A minibinder for the strand edge and helix face of a HicB family protein

The binder covers an exposed strand edge and the largely nonpolar helix face beside it on its target, a protein from a HicB family toxin-antitoxin system of Mycobacteriales. All structures and outcomes here are computed, and experiments might show something different.

Target sequence: MIHIPDIDGLTQARRLNEVTDMARSLIAISTDTTFEDVDIEVASIRMDSPHFTELLGKAEDIQDRRSQLRQLEEGLRRDSREFAYYLHAEGVPVRDIGELLGVTPQRVSQLLNET

Starting binder, 84 residues: SKKKLKAKLNLIVPVAEGGGDPEELEYNMMGILFNQIVIQAVEQLLEQADDDDEEMKERIRRVLRASRRALASYQRRWAEVAAQ

Backbone model:
């Protein structure tokens, strides 16, 4: 039995390793580091076809929107904590801080204790 | 100080549905993959770079510009060959 029918898959794996090592060398030279200190992980490999590219584009847009949402939530949490911390230090009651932030007093207490 | 670079990549392998010279398709596919790797890795490296190290940042930016131009060139040639 000749193992040749699946040769494109094996060839791609060997060539991917070669190309990855070439990229590591370029990066190491460009950053004045060593080859061994550049660690590259290929997380996914996808086939590019017109239909598949369109579907992947939609999936990527959804993931980008989720990432943006997470960033906004984190920023809001950080800014809310800073605001609550400042007002609390000025003597503003937790309930009043909650009214200003649009959150429960319990949530204000959580923000103040997250450090 | 020394710094390890860790980069996580997502690669897109072009697929030829027509004819075209297989050897030339493979050559340009390798160029596409090489530059995808470089671009994604150095974008992450630029984010990790020391804010004070402007020389390093500029070297990274030069690599990034060159790799983006090369990627576009390989993609264009790959498409031309794939359409034969």
């Amino acid at each position: 039995m000749i193992h040749i029918p699946d040769i494109d898959g094996l060839t791609q794996a060997r060539r991917l390793n070669e190309v990855t090592d070439m990229a590591r060398s370029l990066i190491a030279i460009s950053t004045d580091t060593t080859f061994e200190d550049v660690d590259i992980e290929v997380a996914s490999i996808r086939m590019d076809s017109p239909h598949f590219t369109e579907l992947l584009g939609k999936a990527e847009d959804i993931q980008d929107r989720r990432s943006q949402l997470r960033q906004l939530e984190e920023g809001l949490r950080r800014d809310s904590r800073e605001f609550a911390y400042y007002l609390h230090a000025e003597g503003v009651p937790v309930r009043d801080i909650g009214e200003l932030l649009g959150v429960t007093p319990q949530r204000v207490s959580q923000l103040l204790n997250e450090t | 100080s020394k710094k390890k670079l860790k980069a996580k990549l997502n690669l897109i392998v072009p697929v030829a549905e027509g004819g075209g010279d297989p050897e030339e398709l493979e050559y340009n596919m390798m160029g596409i993959l090489f530059n995808q790797i470089v671009i994604q890795a150095v974008e992450q490296l630029l984010e990790q770079a020391d804010d004070d190290d402007e020389e390093m940042k500029e070297r990274i930016r030069r690599v990034l510009r060159a790799s983006r131009r090369a990627l576009a060139s390989y993609q264009r040639r790959w498409a031309e060959v794939a359409a034969q």

The binder's strand, from L5 to V13, pairs backbone to backbone with target residues D37 to D48. Its first helix lays M30, F34, I37 and V38 against the target helix, and its second reaches target S30 and T31. Below, residues belong to the binder unless identified as the target's.

1. If L11W+V38K is introduced, the predicted verdict is a large impairment relative to the start. L11 normally rests on target V42, and V38 on target A23 and L26, but the variant cannot be placed reliably. A bulky indole and a charge on a nonpolar patch are both plausible culprits.

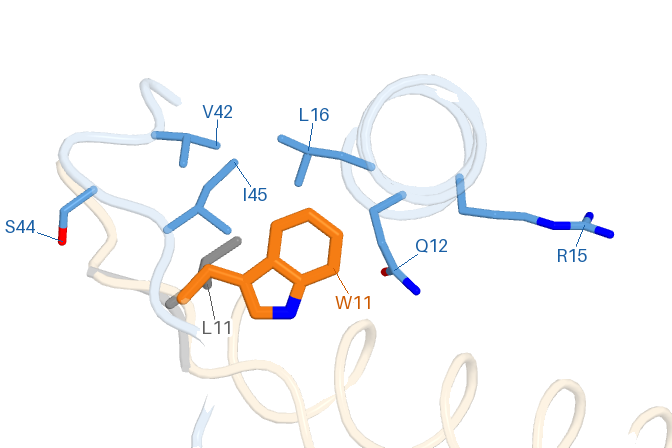
L11W near target L16, V42 and I45, with the old side chain gray, the new one orange and target residues blue. Dashes in these pictures mark polar contacts in a single prediction; the text follows the consensus of the predictions, so the two can differ.

2. The predicted affinity of K6S+M56G, set against the start, comes out about even. Strand position 6 only grazes target D39 as either lysine or serine. Glycine gives up the contact that M56 makes from the second helix to target T31, which suggests that this contact is dispensable. Neither change is kept.

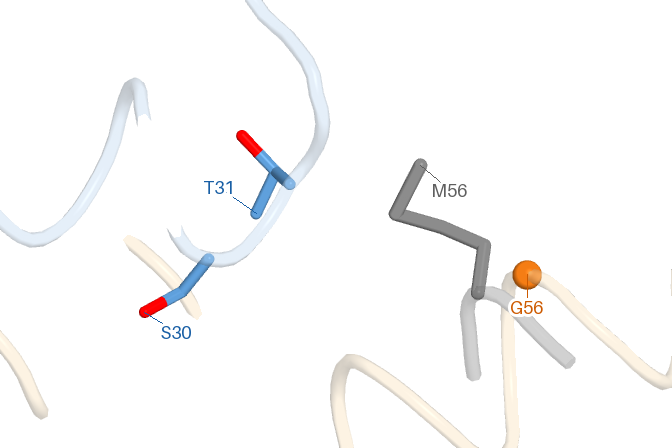
M56G beside target S30 and T31.

3. Introduced into the starting binder, L5E is roughly neutral for modelled binding. The beginning of the strand loses its backbone hydrogen bonds to target D37 and D39, and K4 and K8 lose contacts too, while V42 gains one with target I27. The contacts do not explain why this costs so little. The start remains the best design so far.

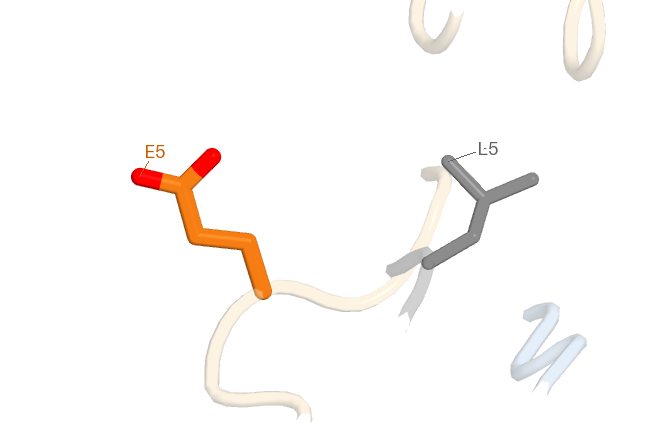
L5E, with the old binder superimposed on the new pose and no target residue near enough to draw.

4. In silico, K8R+V42L should raise affinity for the target. On the strand, arginine keeps lysine's contacts with target E41 and A43 and adds a salt bridge to that glutamate. On the first helix, the longer leucine settles against target I27, which valine only brushed. A41 also meets target I27, and L5 meets target T31 and T33, while I37 leaves target I40. Either change could account for the gain, and both are carried forward.

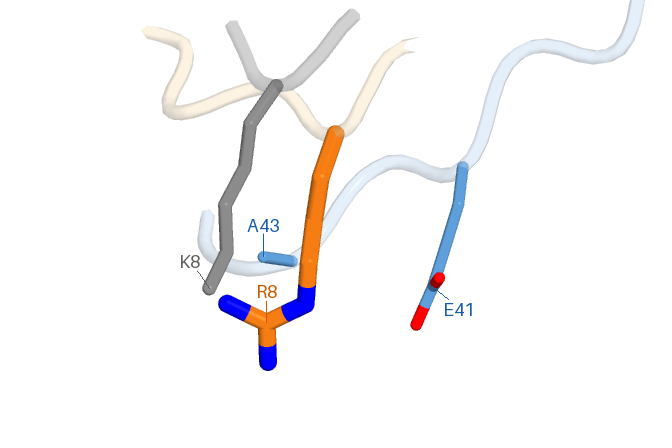
K8R with target E41 and A43.

5. With K6R+F34W, the prediction is weaker binding than for the best design so far. Position 6 still only skims target D39. Tryptophan keeps the contacts of F34 with target M22, A23 and L26 but loses target V19, and the salt bridge from R59 to target D32 disappears. The larger ring may sit less well on the helix face, though it is not tested alone.

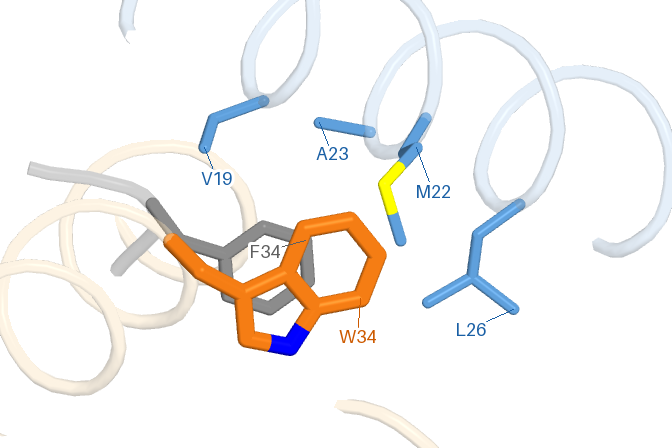
F34W among target V19, M22, A23 and L26.

6. The computed affinity of F34K+I37R comes out far behind. F34 and I37 normally cover the target helix from V19 to L26, both touching target A23. The variant has no trustworthy bound arrangement to inspect, but the likely trouble is that long cationic side chains would have to shed water to occupy this mostly nonpolar surface.

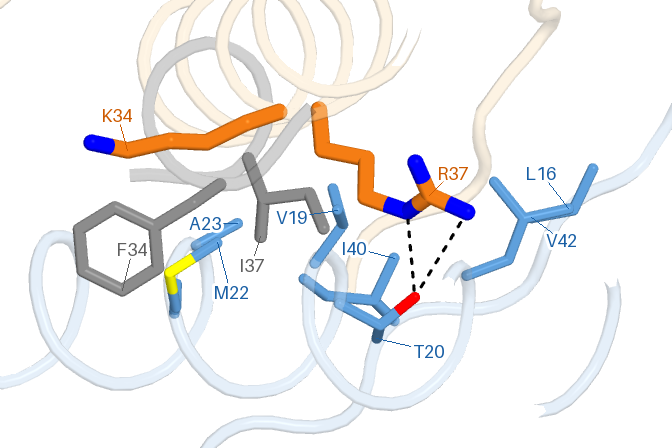
F34K+I37R near target V19, T20, M22 and A23.

7. Introduced on its own, A41G is a setback for predicted binding. The alanine methyl group on the first helix rests against target I27, and glycine hardly reaches it. Lost packing or a more flexible helix could be responsible in this particular sequence, so alanine stays.

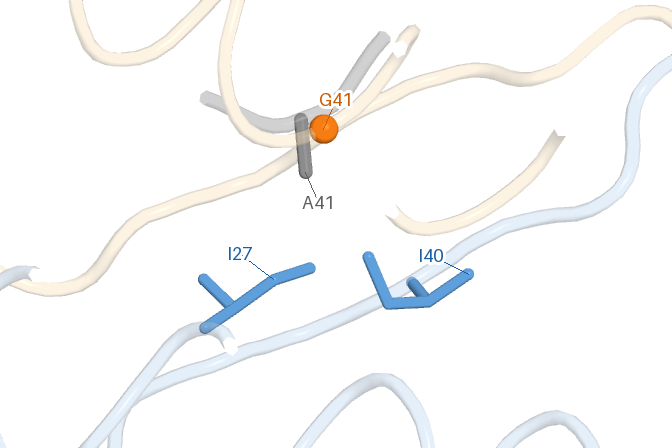
A41G beside target I27 and I40.

8. In silico, L11F should lower affinity sharply. Phenylalanine keeps the backbone hydrogen bonds to target S44 and R46 and the contact with target V42, and even adds target I45. The contacts alone therefore do not explain the loss. One inference is that a rigid ring fits this space less comfortably than leucine does.

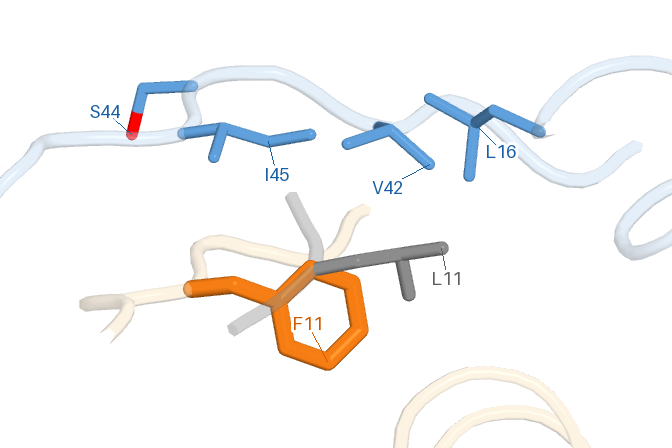
L11F with target L16, V42, S44 and I45.

9. If L11S+I12S is introduced, binding is expected to suffer. S11 preserves the strand pairing but no longer packs against target V42. S12 replaces isoleucine's contact with target D48 by a hydrogen bond and also touches target R46. The new polar interaction probably cannot repay the lost nonpolar packing, although the effects of the two changes are not separated.

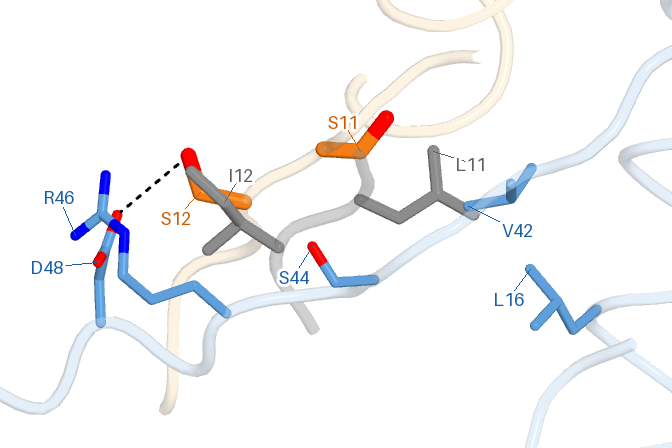
L11S+I12S along target V42, S44, R46 and D48.

10. The modelled affinity of L45A, set against the best design so far, comes out ahead. By now L45, on the first helix, only grazes target I27 and T31, and alanine keeps just a light touch on the latter. L42 gains target S30, while L5 loses packing against target T31, T33 and V38. Trimming an underused side chain may let the helix settle better. L45A is carried forward.

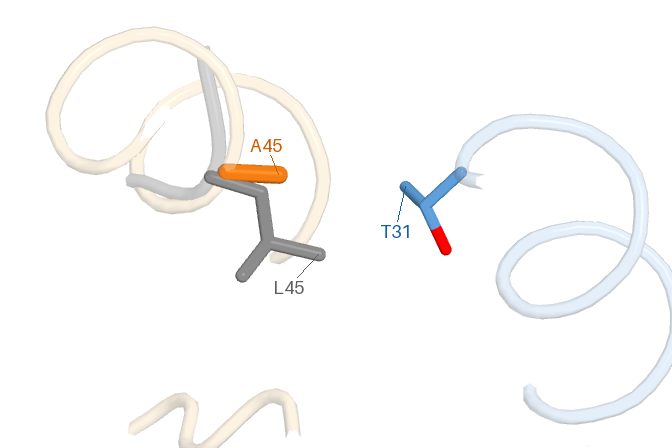
L45A near target T31, with the old binder superimposed on the new pose.

11. Introduced into this binder, E17H is predicted to be about neutral. In the loop after the strand, glutamate is barely in reach of target S49, whereas histidine hydrogen-bonds to it and leans on target H51. Such peripheral contacts may gain little over contact with water, and the change is not kept.

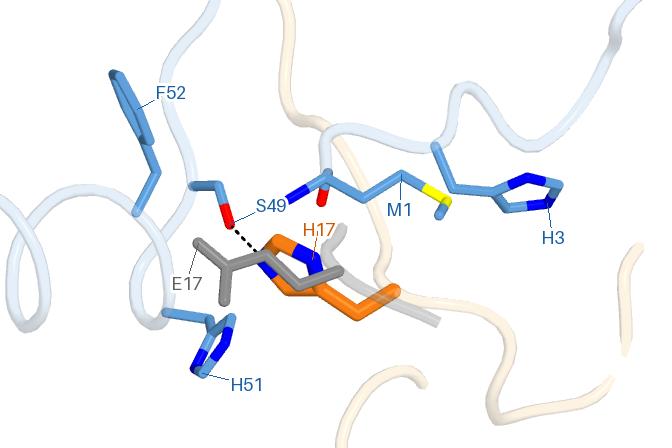
E17H with target S49, H51 and F52.

12. In silico, L5N+M56Q should weaken binding. N5 keeps the strand pairing, touches target V38 and hydrogen-bonds to target T31 and T33. Q56 stays against target T31 and adds a hydrogen bond to its backbone. Meanwhile K4 loses target D37, and R59 its salt bridge to target D32. The new bonds may not cover those losses and the cost of desolvating the amides.

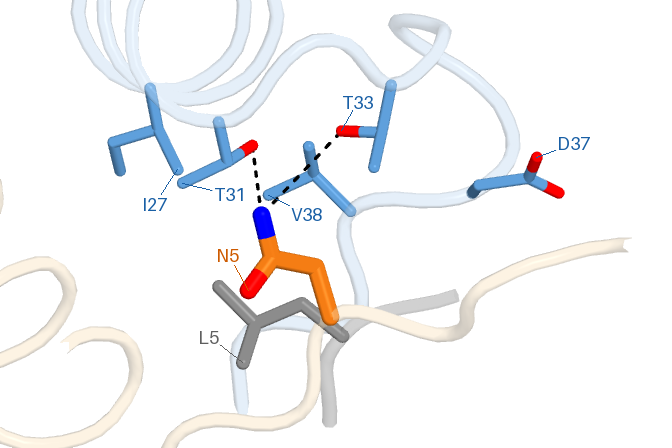
L5N among target T31, T33, D37 and V38.

13. If L5K is introduced, the computed verdict is a severe impairment. The backbone pairing with target D37 and D39 gives way to a glancing contact with the latter, while R8 loses target A43 and I60 loses target T31. Fraying of the strand is a tempting explanation, but L5E also loses this pairing at little cost in the starting binder. The contacts leave that difference unexplained.

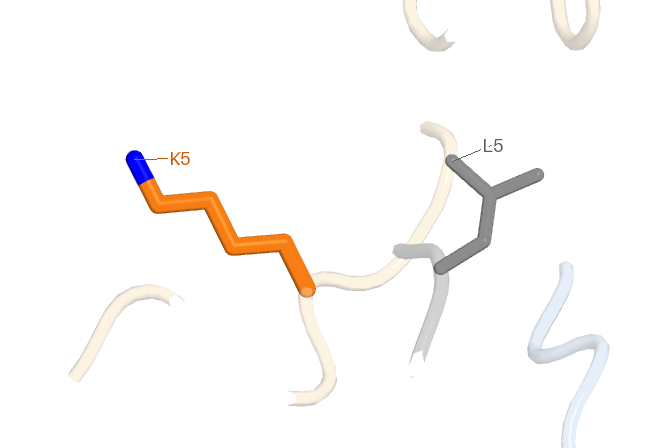
L5K, with the old binder overlaid on the new pose and no target residue within drawing distance.

14. The predicted affinity of L5N+M30Q falls behind that of the best design so far. Asparagine again keeps the backbone pairing and hydrogen-bonds to target T31. On the first helix, M30 lies against target R15 and V19, whereas glutamine retains only the valine. Both changes swap a nonpolar side chain for an amide, and either could be responsible.

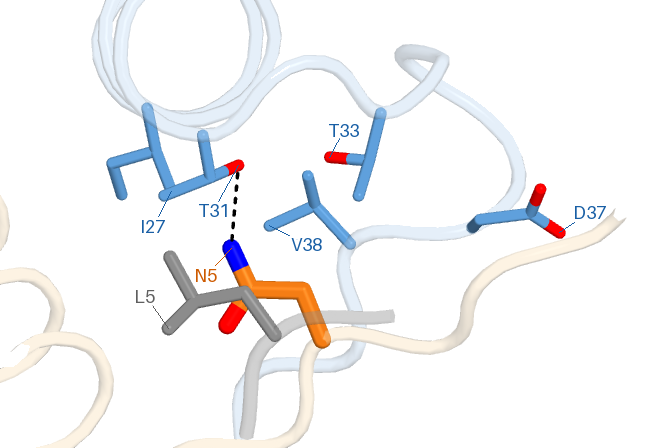
L5N beside target I27, T31, T33 and V38.

15. Introduced into the binder that now carries L45A, L11F is again a large setback for modelled binding. The ring keeps leucine's contacts and adds target I45 as before, and this time L9 loses target I40. The same outcome in two backgrounds strengthens the inference that an aromatic ring suits this site poorly.

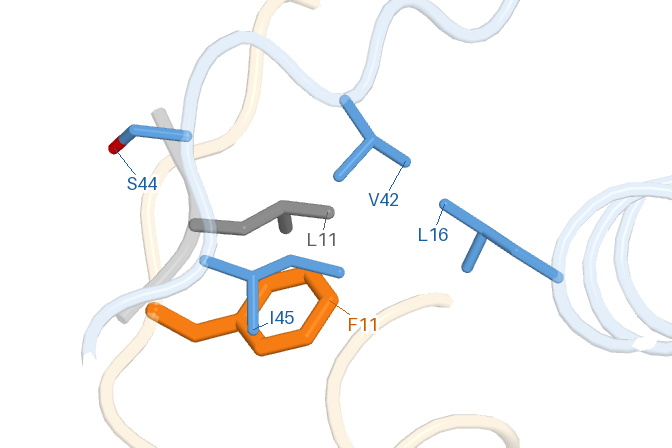
L11F near target L16, V42 and I45.

16. In silico, L9F+W78V should reduce affinity greatly. F9 keeps leucine's contact with target I40 and its backbone bonds to target E41 and A43. On the second helix, valine loses the packing that W78 makes against target P50 and T53. That is the visible loss, but strain from a ring at position 9 cannot be excluded.

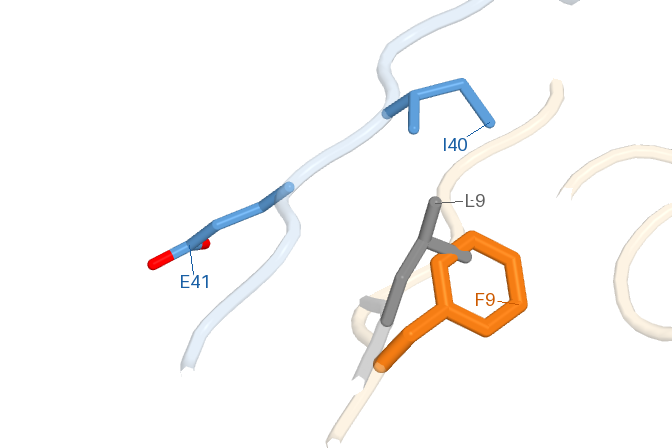
L9F with target I40 and E41.

17. If L9I+A41G is introduced, the predicted verdict is improvement. I9 keeps the backbone pairing but gives up target I40, G41 barely reaches target I27, and L11 gains target I45. Isoleucine's beta branching favors a strand conformation, which may help. A41G alone is unfavorable in trial 7, but that binder lacks L45A, so the credit cannot safely go to L9I. Both changes are carried forward.

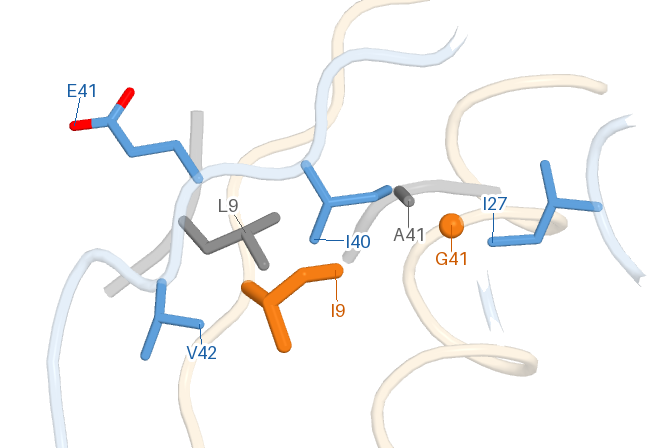
L9I+A41G near target I27, I40, E41 and V42.

18. The computed affinity of L42P comes out far behind. Leucine lies against target I27 and S30, and with proline no dependable complex emerges. Proline lacks both leucine's reach and the amide hydrogen needed within a helix, so it probably distorts the first helix as well as removing packing.

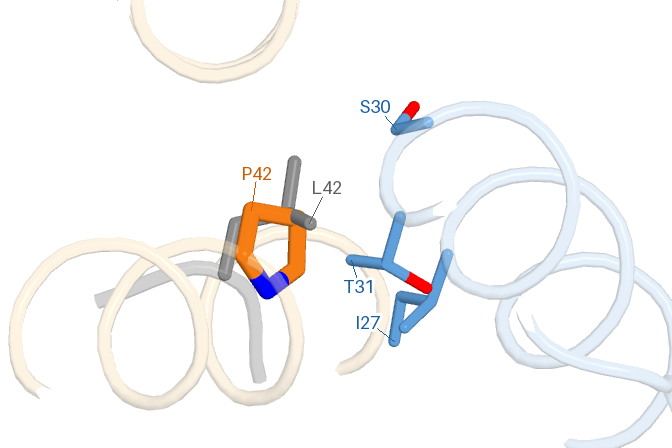
L42P beside target I27, S30 and T31, with the variant superimposed on the earlier design's pose.

19. Introduced together, L33Y+G41M is a setback for predicted binding. Both first-helix positions go from marginal to substantial contact: Y33 lies on target L16 and V19 and hydrogen-bonds to target T20, while M41 reaches target I27 and I40. Nearby, I37 loses target T20. Crowding is possible, but the contacts give no clear reason for the outcome, and neither change is kept.

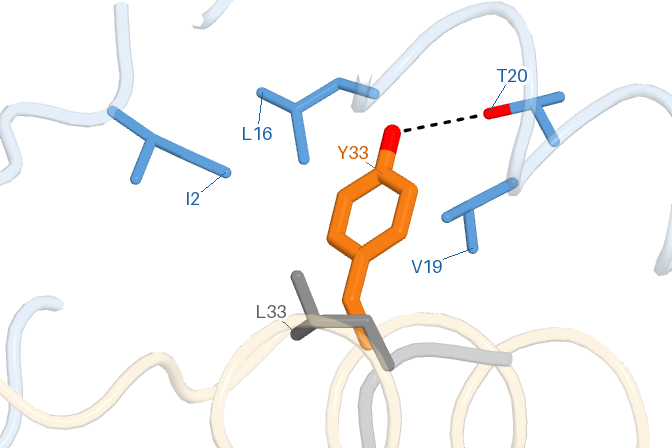
L33Y with target I2, L16, V19 and T20.

The best design overall comes from trial 17 and carries K8R+L9I+A41G+V42L+L45A. It is predicted to bind far better than the start, with a confidently modelled interface.

Final sequence: SKKKLKARINLIVPVAEGGGDPEELEYNMMGILFNQIVIQGLEQALEQADDDDEEMKERIRRVLRASRRALASYQRRWAEVAAQ

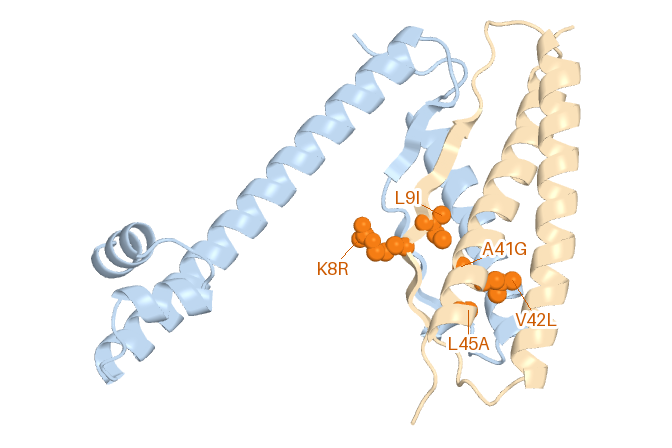
The whole final complex, with the target pale blue, the binder pale orange and side chains that differ from the start as orange spheres.

For this target, the predictions favor a binder whose backbone pairs along target D37 to D48 through positions 5, 7, 9, 11, 13 and 15. The clearest side-chain preference is for leucine at 11, against target L16, V42 and I45. Leucine at 5, arginine at 8 opposite target E41, and isoleucine at 9 complete the favored strand, though the last two are tested only alongside other changes.

On the target helix, the predictions favor nonpolar coverage by M30, F34, I37 and V38, with leucine at 42 reaching target I27 and S30. Small residues do best at 45 and, less certainly, at 41. Salt bridges from E26 to target R15 and from R59 to target D32 flank this patch, while positions 6, 17 and 56 appear more tolerant.

The predictions argue against aromatic rings at 11, lysine at 5 and proline at 42. Paired changes also caution against positive charges at 34, 37 and 38, asparagine at 5, serine at 11, and combining a ring at 9 with the loss of W78. Extra contacts alone are a poor guide, since several variants that add them are expected to bind less well.